# Substitutions in a nanobody against a YdhG-like domain-containing protein

The target is a YdhG-like domain-containing protein from Spirosoma: MDKTTRTQFTTVDEYIAAQPESTHATLQQIRQIIRQAAPDVEELISYQMPGYRSDGKLIWFAAAKHHYGIYVVPAILNEFNDRLSAYTMTKSAIHIPLDAPIPADLLTEIVRYGVQKNQEQKLIKQQAKKR

The starting binder is a nanobody, numbered sequentially along its chain: QVQLVESGGGSVQAGGSLRLSCAASGQTDDIFAMGWFRQAPGKEREGVAALERLFGSTYYADSVKGRFTVSLDNAKNTVYLQMNSLKPEDTALYYCAAVIGVGYFQLSADAVDYWGQGTQVTVSA

Folding the sequences together gives this model.
């Protein structure tokens, strides 16, 4: 990508279309897993990446040079460490090699757990304001 | 387009402290991560510390863990590097770096979209 002609995305469809053709099916798969796990999720673009909100930040994803990055709140991601041992991890990201399958069931569970945790935090904050 | 303006470099004796600042301007809403790289004479540019804005996660090179702290003021789009307990081997040209929407950033120069001009840090024995 030429530094002087950077593409600006406003939708996830635009983002995926701009990625290498070989990644399109997998990117749509990740998108579909998230939307099925969280049917009421808000889909958006931020930081030029597909992102999802449900009562707060939930999950972002992107294609990188050598992997797909799945970005999740660290506290949520930590609850799944034992089941993520096969992947390279950062504090807030799962790195899935471009040629590896997406762990659909695990990702579904992570998204559902994140939705639940965001709802709980919203209630905690509402209780704190009432005091 | 993003512009990065660095400050805070200088000379200090071993054991001392310095604080680097880097203010970003332009299309800053697209910045996913900001951080610091350094290059000593005869060596490759290496990642020092970085912070991604989505969840606030920080990343540090092993050689600086416990001594350096990266932080970000989102309102000012400014990243800071607090460098404590400086050693002569920290002597290098320090570069501010910004990453736009790439799905990976863990102190990899290949992911950097914008660089500052660099600021010199010199630590004398």
């Amino acid at each position: 990508m030429d530094k002087t002609t950077r593409t600006q995305f406003t939708t996830v469809d635009e983002y995926i279309a701009a990625q290498p053709e070989s990644t399109h099916a997998t990117l749509q798969q990740i998108r579909q897993i998230i939307r099925q796990a969280a049917p009421d999720v808000e889909e958006l673009i931020s930081y030029q990446m597909p992102g999802y909100r449900s009562d707060g930040k939930l999950i972002w994803f992107a294609a990188a040079k050598h992997h797909y990055g799945i970005y999740v709140v660290p506290a949520i991601l930590n609850e799944f460490n034992d089941r993520l041992s096969a992947y390279t991890m950062t504090k807030s990201a799962i790195h899935i090699p471009l040629d590896a399958p997406i762990p659909a069931d695990l990702l579904t569970e992570i998204v559902r757990y994140g939705v639940q945790k965001n709802q709980e935090q919203k209630l905690i904050k509402q209780q704190a304001k009432k005091r | 387009q993003v512009q990065l303006v660095e400050s805070g470099g200088g000379s200090v004796q071993a054991g001392g402290s310095l604080r680097l600042s880097c203010a970003a301007s332009g299309q800053t809403d697209d910045i996913f991560a900001m951080g610091w790289f350094r290059q000593a004479p005869g060596k490759e540019r290496e990642g020092v510390a970085a912070l991604e804005r989505l969840f606030g996660s920080t990343y540090y090179a092993d050689s600086v863990k416990g001594r350096f702290t990266v932080s970000l003021d989102n309102a000012k789009n400014t990243v800071y590097l607090q460098m404590n307990s400086l050693k002569p081997e920290d002597t290098a040209l320090y570069y501010c770096a910004a990453v736009i929407g790439v799905g990976y950033f863990q102190l990899s120069a290949d992911a950097v979209d914008y660089w500052g001009q660099g600021t010199q840090v010199t630590v004398s024995a």

All structures and binding effects here are computational predictions, not experimental measurements.

## D to S at position 30, F to K at position 55

How does the variant with S30 and K55 compare with the starting design in predicted affinity? It falls far short.

In the starting binder, D30 in CDR1 hydrogen-bonds to target Q8 and rests against Q48. Binder F55 in CDR2 nestles among target K57, Y71, V72, V73, P74 and S92. A charged lysine probably suits that largely nonpolar patch poorly, but the variant cannot be placed reliably, and either substitution could be responsible.

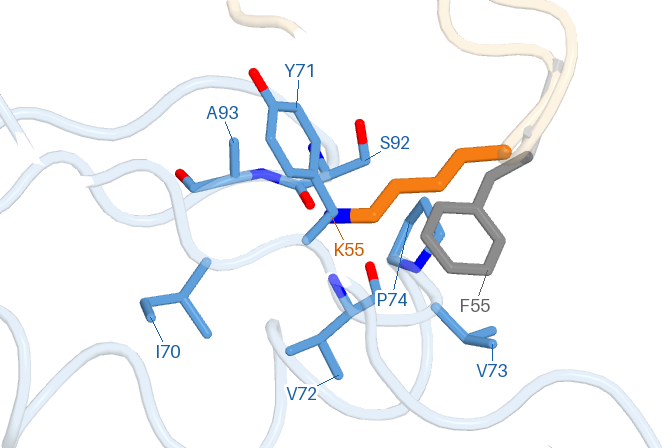
F to K at position 55, overlaid on the earlier pose near target Y71, V73 and P74, with the old side chain gray, the new one orange and target residues blue. These views use one predicted model apiece and draw its polar contacts as dashes; some don't hold up in repeat predictions, and the text doesn't count them.

## F to K at position 32, F to Y at position 55

Do these two substitutions weaken the modelled interaction? Yes, severely.

Binder F32 in CDR1 lies against target Y47, M49 and Y71. Lysine replaces its ring with a charged chain, while tyrosine adds a hydroxyl at position 55. Both may disturb nonpolar packing, though no dependable bound structure emerges to show how.

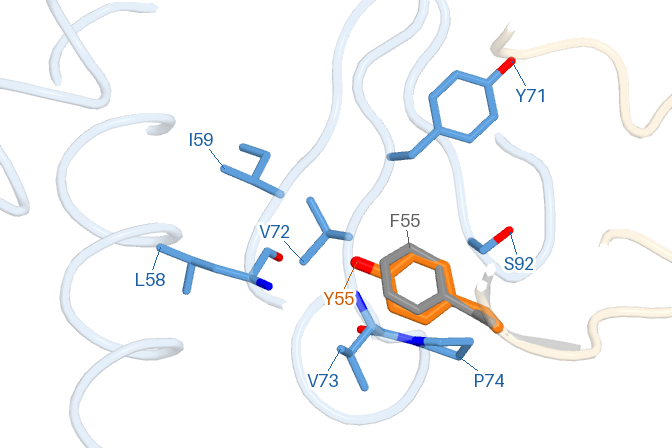
F to Y at position 55, overlaid on the earlier pose near target Y71, V73 and P74.

## E to R at position 52

What is the predicted effect of E to R at position 52 on binding? Strongly negative.

Binder E52 in CDR2 hydrogen-bonds to target S92. Arginine is longer and oppositely charged, so crowding or repulsion is plausible, but the variant's placement is too uncertain to tell.

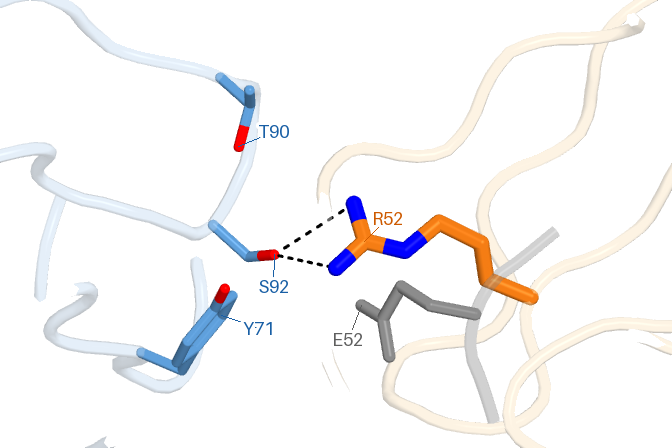
E to R at position 52, with target Y71, T90 and S92.

## F to R at position 55, D to E at position 113

Which way does computed affinity move with R55 and E113 in the binder? Steeply downward.

Arginine puts a charge in place of the F55 ring, and glutamate lengthens a CDR3 side chain that forms a salt bridge with target R6. Losing the ring is a likely cost, but the effects are not separated and the new contacts cannot be established.

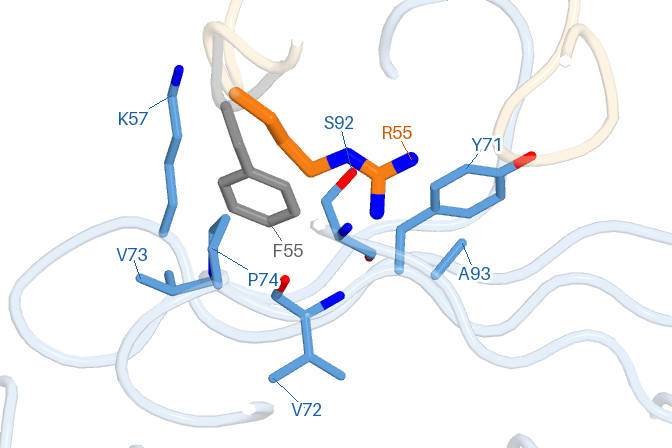
F to R at position 55, overlaid on the earlier pose near target K57, V73 and P74.

## L to W at position 54

Up, down or flat: predicted binding after L to W at position 54? Far down.

Binder L54 in CDR2 fits against target Y47, K57 and W60, and its backbone hydrogen-bonds to that lysine. Tryptophan may be too bulky for the space, although the variant yields no trustworthy arrangement to confirm this.

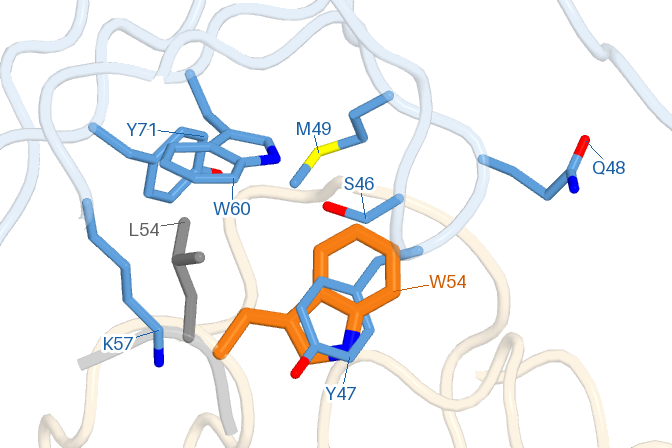
L to W at position 54, overlaid on the earlier pose near target Y47, K57 and W60.

## S to D at position 57

How does S to D at position 57 compare with the starting design in predicted affinity? It outperforms it and becomes the best design so far.

Like serine, this CDR2 aspartate leans on target K91 and hydrogen-bonds to S92, but it adds hydrogen bonds to T90 and the S92 backbone. A carboxylate seems well suited to these donors and the nearby lysine. Elsewhere, binder L54, V102 and F105 gain packing against target Y71, A64 and H95 respectively, while binder E52, T58 and Y59 lose hydrogen bonds.

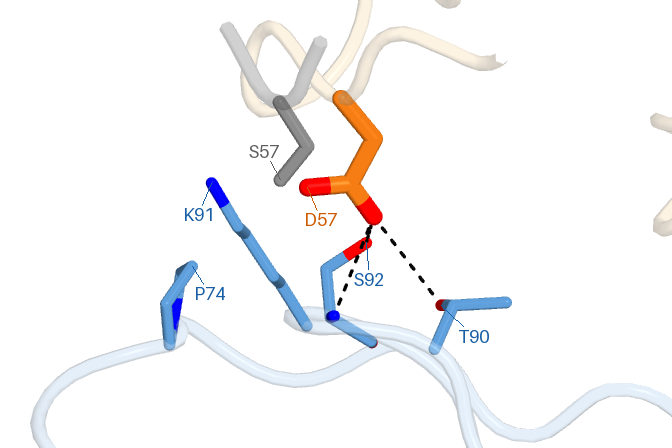
S to D at position 57, with target T90, K91 and S92.

## I to V at position 31, F to H at position 105

Does adding these substitutions weaken the modelled interaction? No, it tightens, and both are carried forward with D57.

Binder position 31 in CDR1 only grazes target Y47, before and after. In CDR3, F105 rests on target H95, whereas histidine finds no lasting partner. The contacts do not explain the gain, and neither substitution can be credited alone.

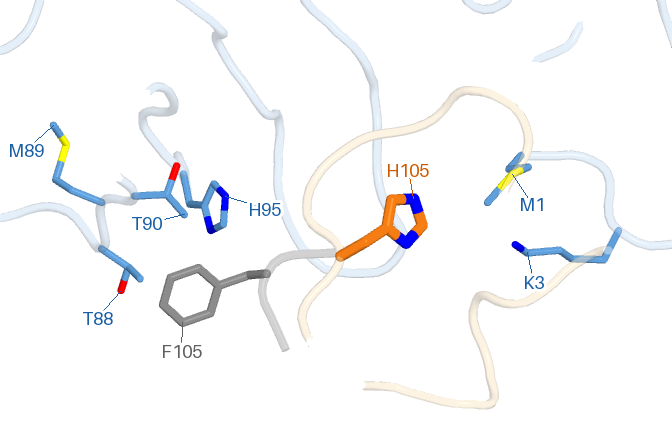
F to H at position 105, with target T88, T90 and H95.

## I to F at position 100, Y to F at position 104

What is the predicted effect of these CDR3 phenylalanines on binding? Negative.

Binder I100 sits against target Q48, but F100 merely brushes R6. Binder Y104 lightly touches target A64, H67 and Y71, while F104 holds no contact. The backbone hydrogen bond between binder G101 and target Y47 also disappears, suggesting that the loop shifts.

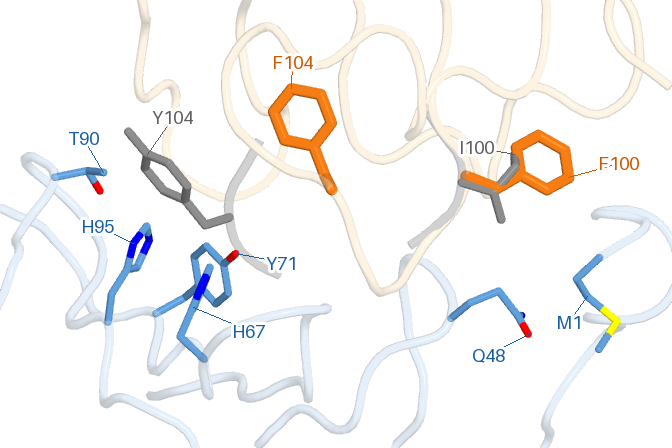
I to F at position 100 and Y to F at position 104, with target Q48, H67 and Y71.

## F to L at position 55, D to E at position 113

Which direction does expected affinity take with L55 and E113 in the binder? Sharply downward.

Leucine keeps contact with target W60, V73 and S92 but gives up K57, Y71, V72 and P74. Binder D113 now forms its salt bridge with target K3, and E113 loses it. Contacts made by binder L54, I100 and G101 also drop away. Hydrophobicity alone may not replace the broad ring at position 55, though that substitution is not isolated.

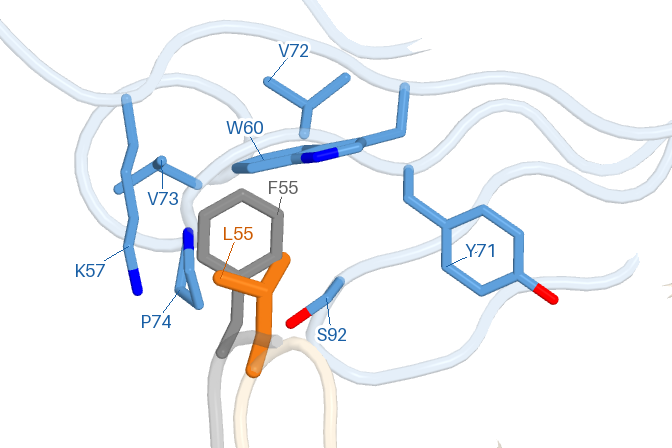
F to L at position 55, with target W60, Y71, V73 and P74.

## I to L at position 100, A to G at position 111

Up, down or flat: computed binding after this pair of CDR3 substitutions? Down.

Binder position 100 trades target Q48 for R6, and glycine loses alanine's faint contact with target K3. Binder L54 also stops packing against target K57, and binder G101 loses its hydrogen bond. Altered branching or extra flexibility could unsettle the loop.

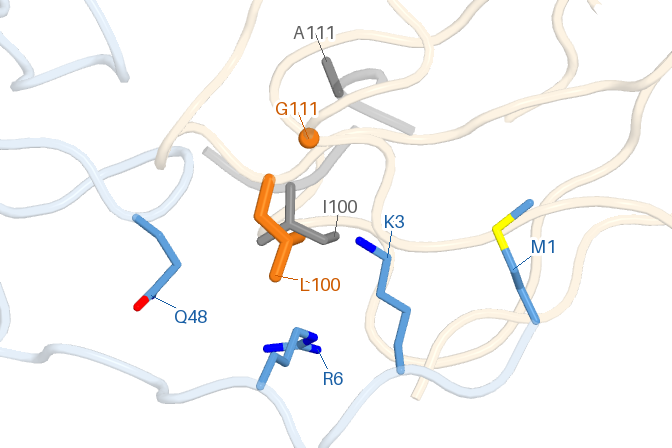
I to L at position 100 and A to G at position 111, with target K3, R6 and Q48.

## Y to S at position 104, D to E at position 113

How does the variant with S104 and E113 compare with the best design so far? It is predicted to bind better, and both substitutions are kept.

Binder Y104 skims target A64, H67 and Y71, and serine just as lightly meets K65, H66 and H67. Binder E113 gives up the salt bridge to target K3. Binder F55 also parts from target W60, and binder D57 and G101 lose hydrogen bonds to the target's backbone. These contacts leave the improvement unexplained.

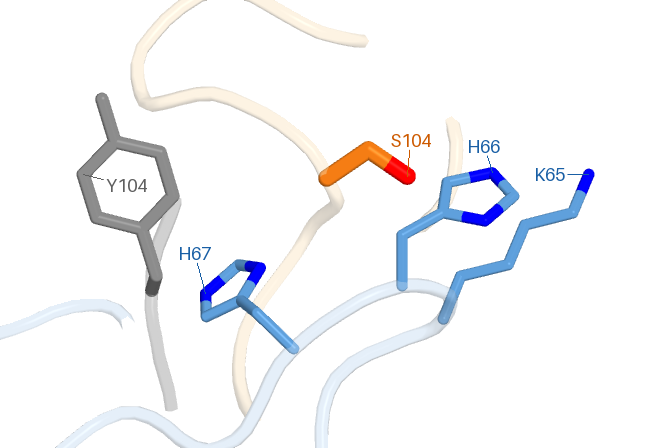
Y to S at position 104, with the old binder overlaid on the new pose near target K65, H66 and H67.

## D to S at position 29, V to P at position 102

Do S29 and P102 in the binder weaken the predicted interaction? Yes, greatly.

Binder V102 in CDR3 sits against target M49, A62, A64 and Y71, and proline retains only A62 and Y71. Position 29 in CDR1 grazes target Y47 either way, but neighbouring binder D30 loses its hydrogen bond to target Q8. Both loops may contribute to the decline.

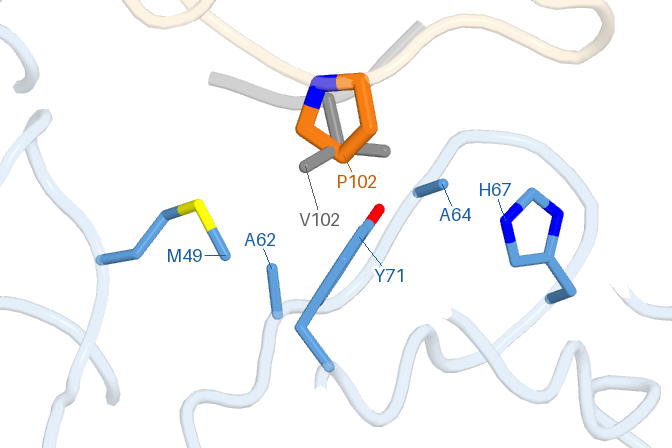
V to P at position 102, with target M49, A62, A64 and Y71.

## V to P at position 102

What is the computed effect on binding of V to P at position 102 alone? Negative.

Proline keeps target M49, A62 and Y71 but again misses A64, and binder L54 loses target Y71. Gains at binder E52, F55 and D57 do not compensate. Valine probably fits this nonpolar patch better than a rigid proline. The milder decline suggests that D to S at position 29 adds its own cost in the paired variant.

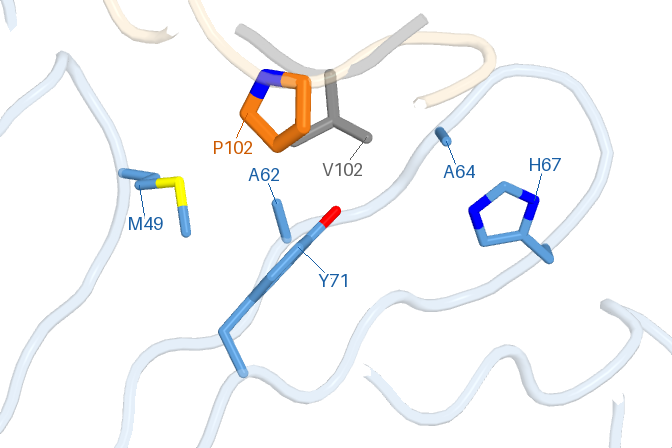
V to P at position 102, with target M49, A62, A64 and Y71.

## I to L at position 100, S to Y at position 104

Which way does predicted affinity move with L100 and Y104 in the binder? A long way downward.

Leucine again exchanges target Q48 for R6, and the restored tyrosine has no stable partner. Although binder F55 and D57 gain contacts, V102 comes away from target M49, A62 and Y71, which suggests a displaced CDR3.

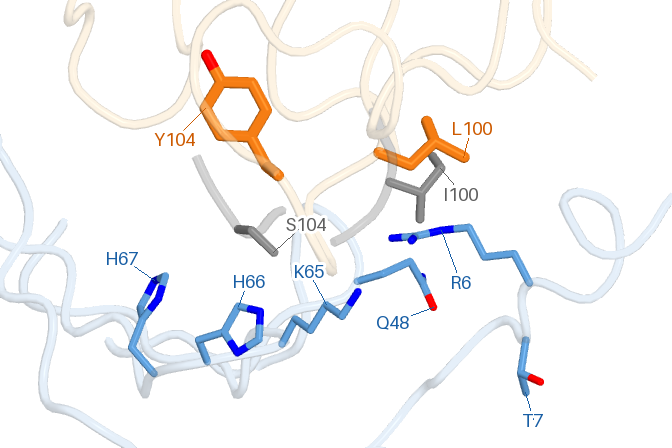
I to L at position 100 and S to Y at position 104, with target R6, Q48 and H67.

## S to Y at position 104

Up, down or flat: modelled binding after S to Y at position 104 alone? Down.

Tyrosine brushes target H67 and loses serine's light contacts with K65 and H66, while binder F55 and D57 gain contacts. Serine is therefore preferred in this design, though the contacts hardly show why. The larger drop with L100 included points to an added cost from leucine.

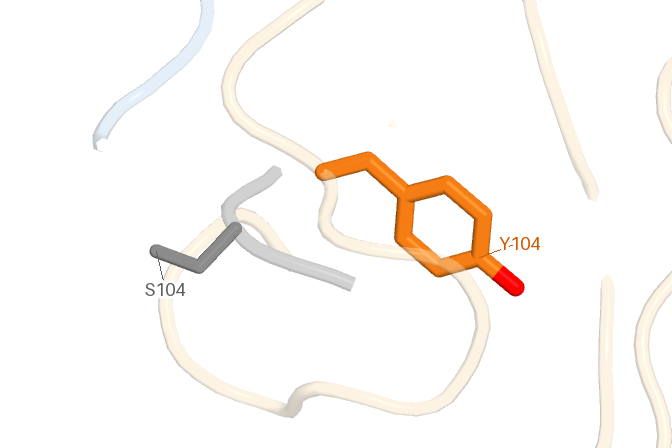
S to Y at position 104, with the old binder overlaid on the new pose and no target residue close enough to draw.

## I to L at position 100, G to S at position 103

How does the variant with L100 and S103 compare with the best design so far in expected affinity? It falls far short.

Leucine leaves target Q48 and only skims Y47. In CDR3, binder G103 lightly touches target A64 and H67, but serine keeps neither contact. A poorer CDR3 fit apparently outweighs new contacts at binder F55 and D57.

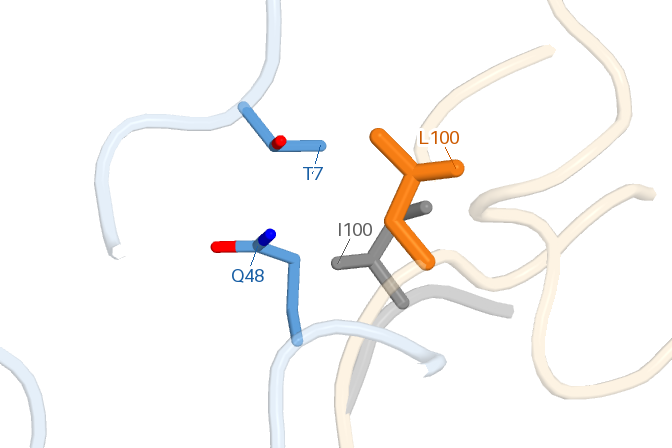
I to L at position 100, with target T7 and Q48.

## G to S at position 103

Does G to S at position 103 alone weaken the predicted interaction? Yes, though less than it does together with L100.

Serine again has no lasting target contact, while binder F55 gains target W60 and binder D57 hydrogen-bonds to target T90. Glycine may permit a backbone shape that serine disfavors. The comparison again suggests that leucine at position 100 deepens the loss.

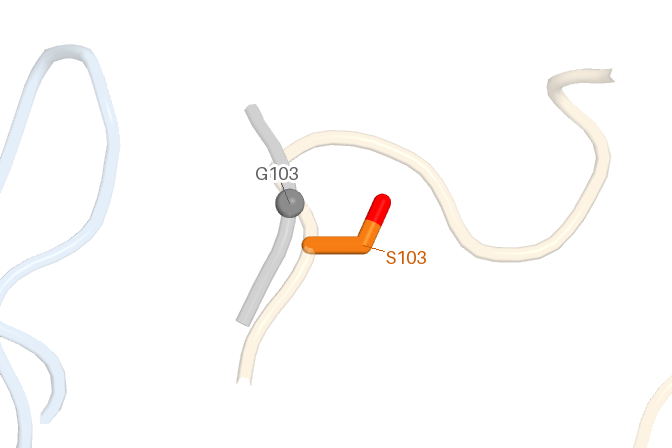
G to S at position 103, with no target residue close enough to draw.

## The resulting design and what the target wants

The best design overall is: QVQLVESGGGSVQAGGSLRLSCAASGQTDDVFAMGWFRQAPGKEREGVAALERLFGDTYYADSVKGRFTVSLDNAKNTVYLQMNSLKPEDTALYYCAAVIGVGSHQLSADAVEYWGQGTQVTVSA

It carries I to V at position 31, S to D at position 57, Y to S at position 104, F to H at position 105 and D to E at position 113. It is predicted to bind far better than the starting design, with a confidently modelled interface.

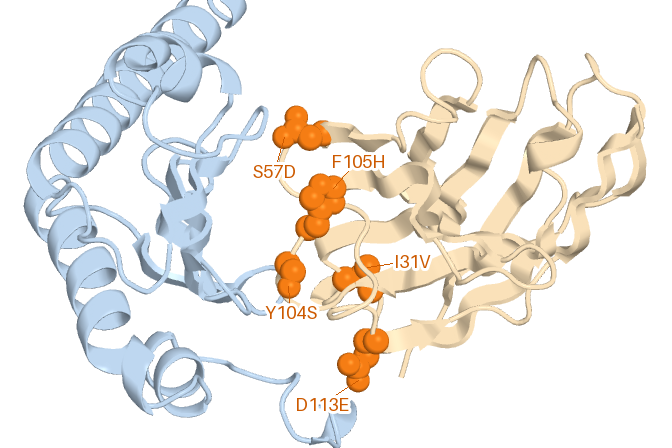
The whole final complex, with the target pale blue, the binder pale orange and side chains that differ from the start as orange spheres.

The predictions favor a nonpolar core around target Y71, formed by binder F32, L54, F55 and V102. Leucine is preferred to tryptophan at position 54, and valine to proline at 102. Every variant replacing F32 or F55 fares far worse, although each carries another substitution.

Around that core, the predictions favor aspartate at binder position 57, beside target K91 and S92, and keeping D30, which hydrogen-bonds to target Q8 and Q48. In CDR3 they favor isoleucine at position 100 against target Q48, glycine at 103, and serine over tyrosine at 104. Binder V31, H105 and E113 make little or no contact, and their individual value is unknown.

The predictions argue against positive charge at binder positions 32, 52 and 55, extra bulk at 54, and probably serine at 29. Extra contacts are no guarantee either: several variants gain hydrogen bonds through binder D57 and are still predicted to bind less well.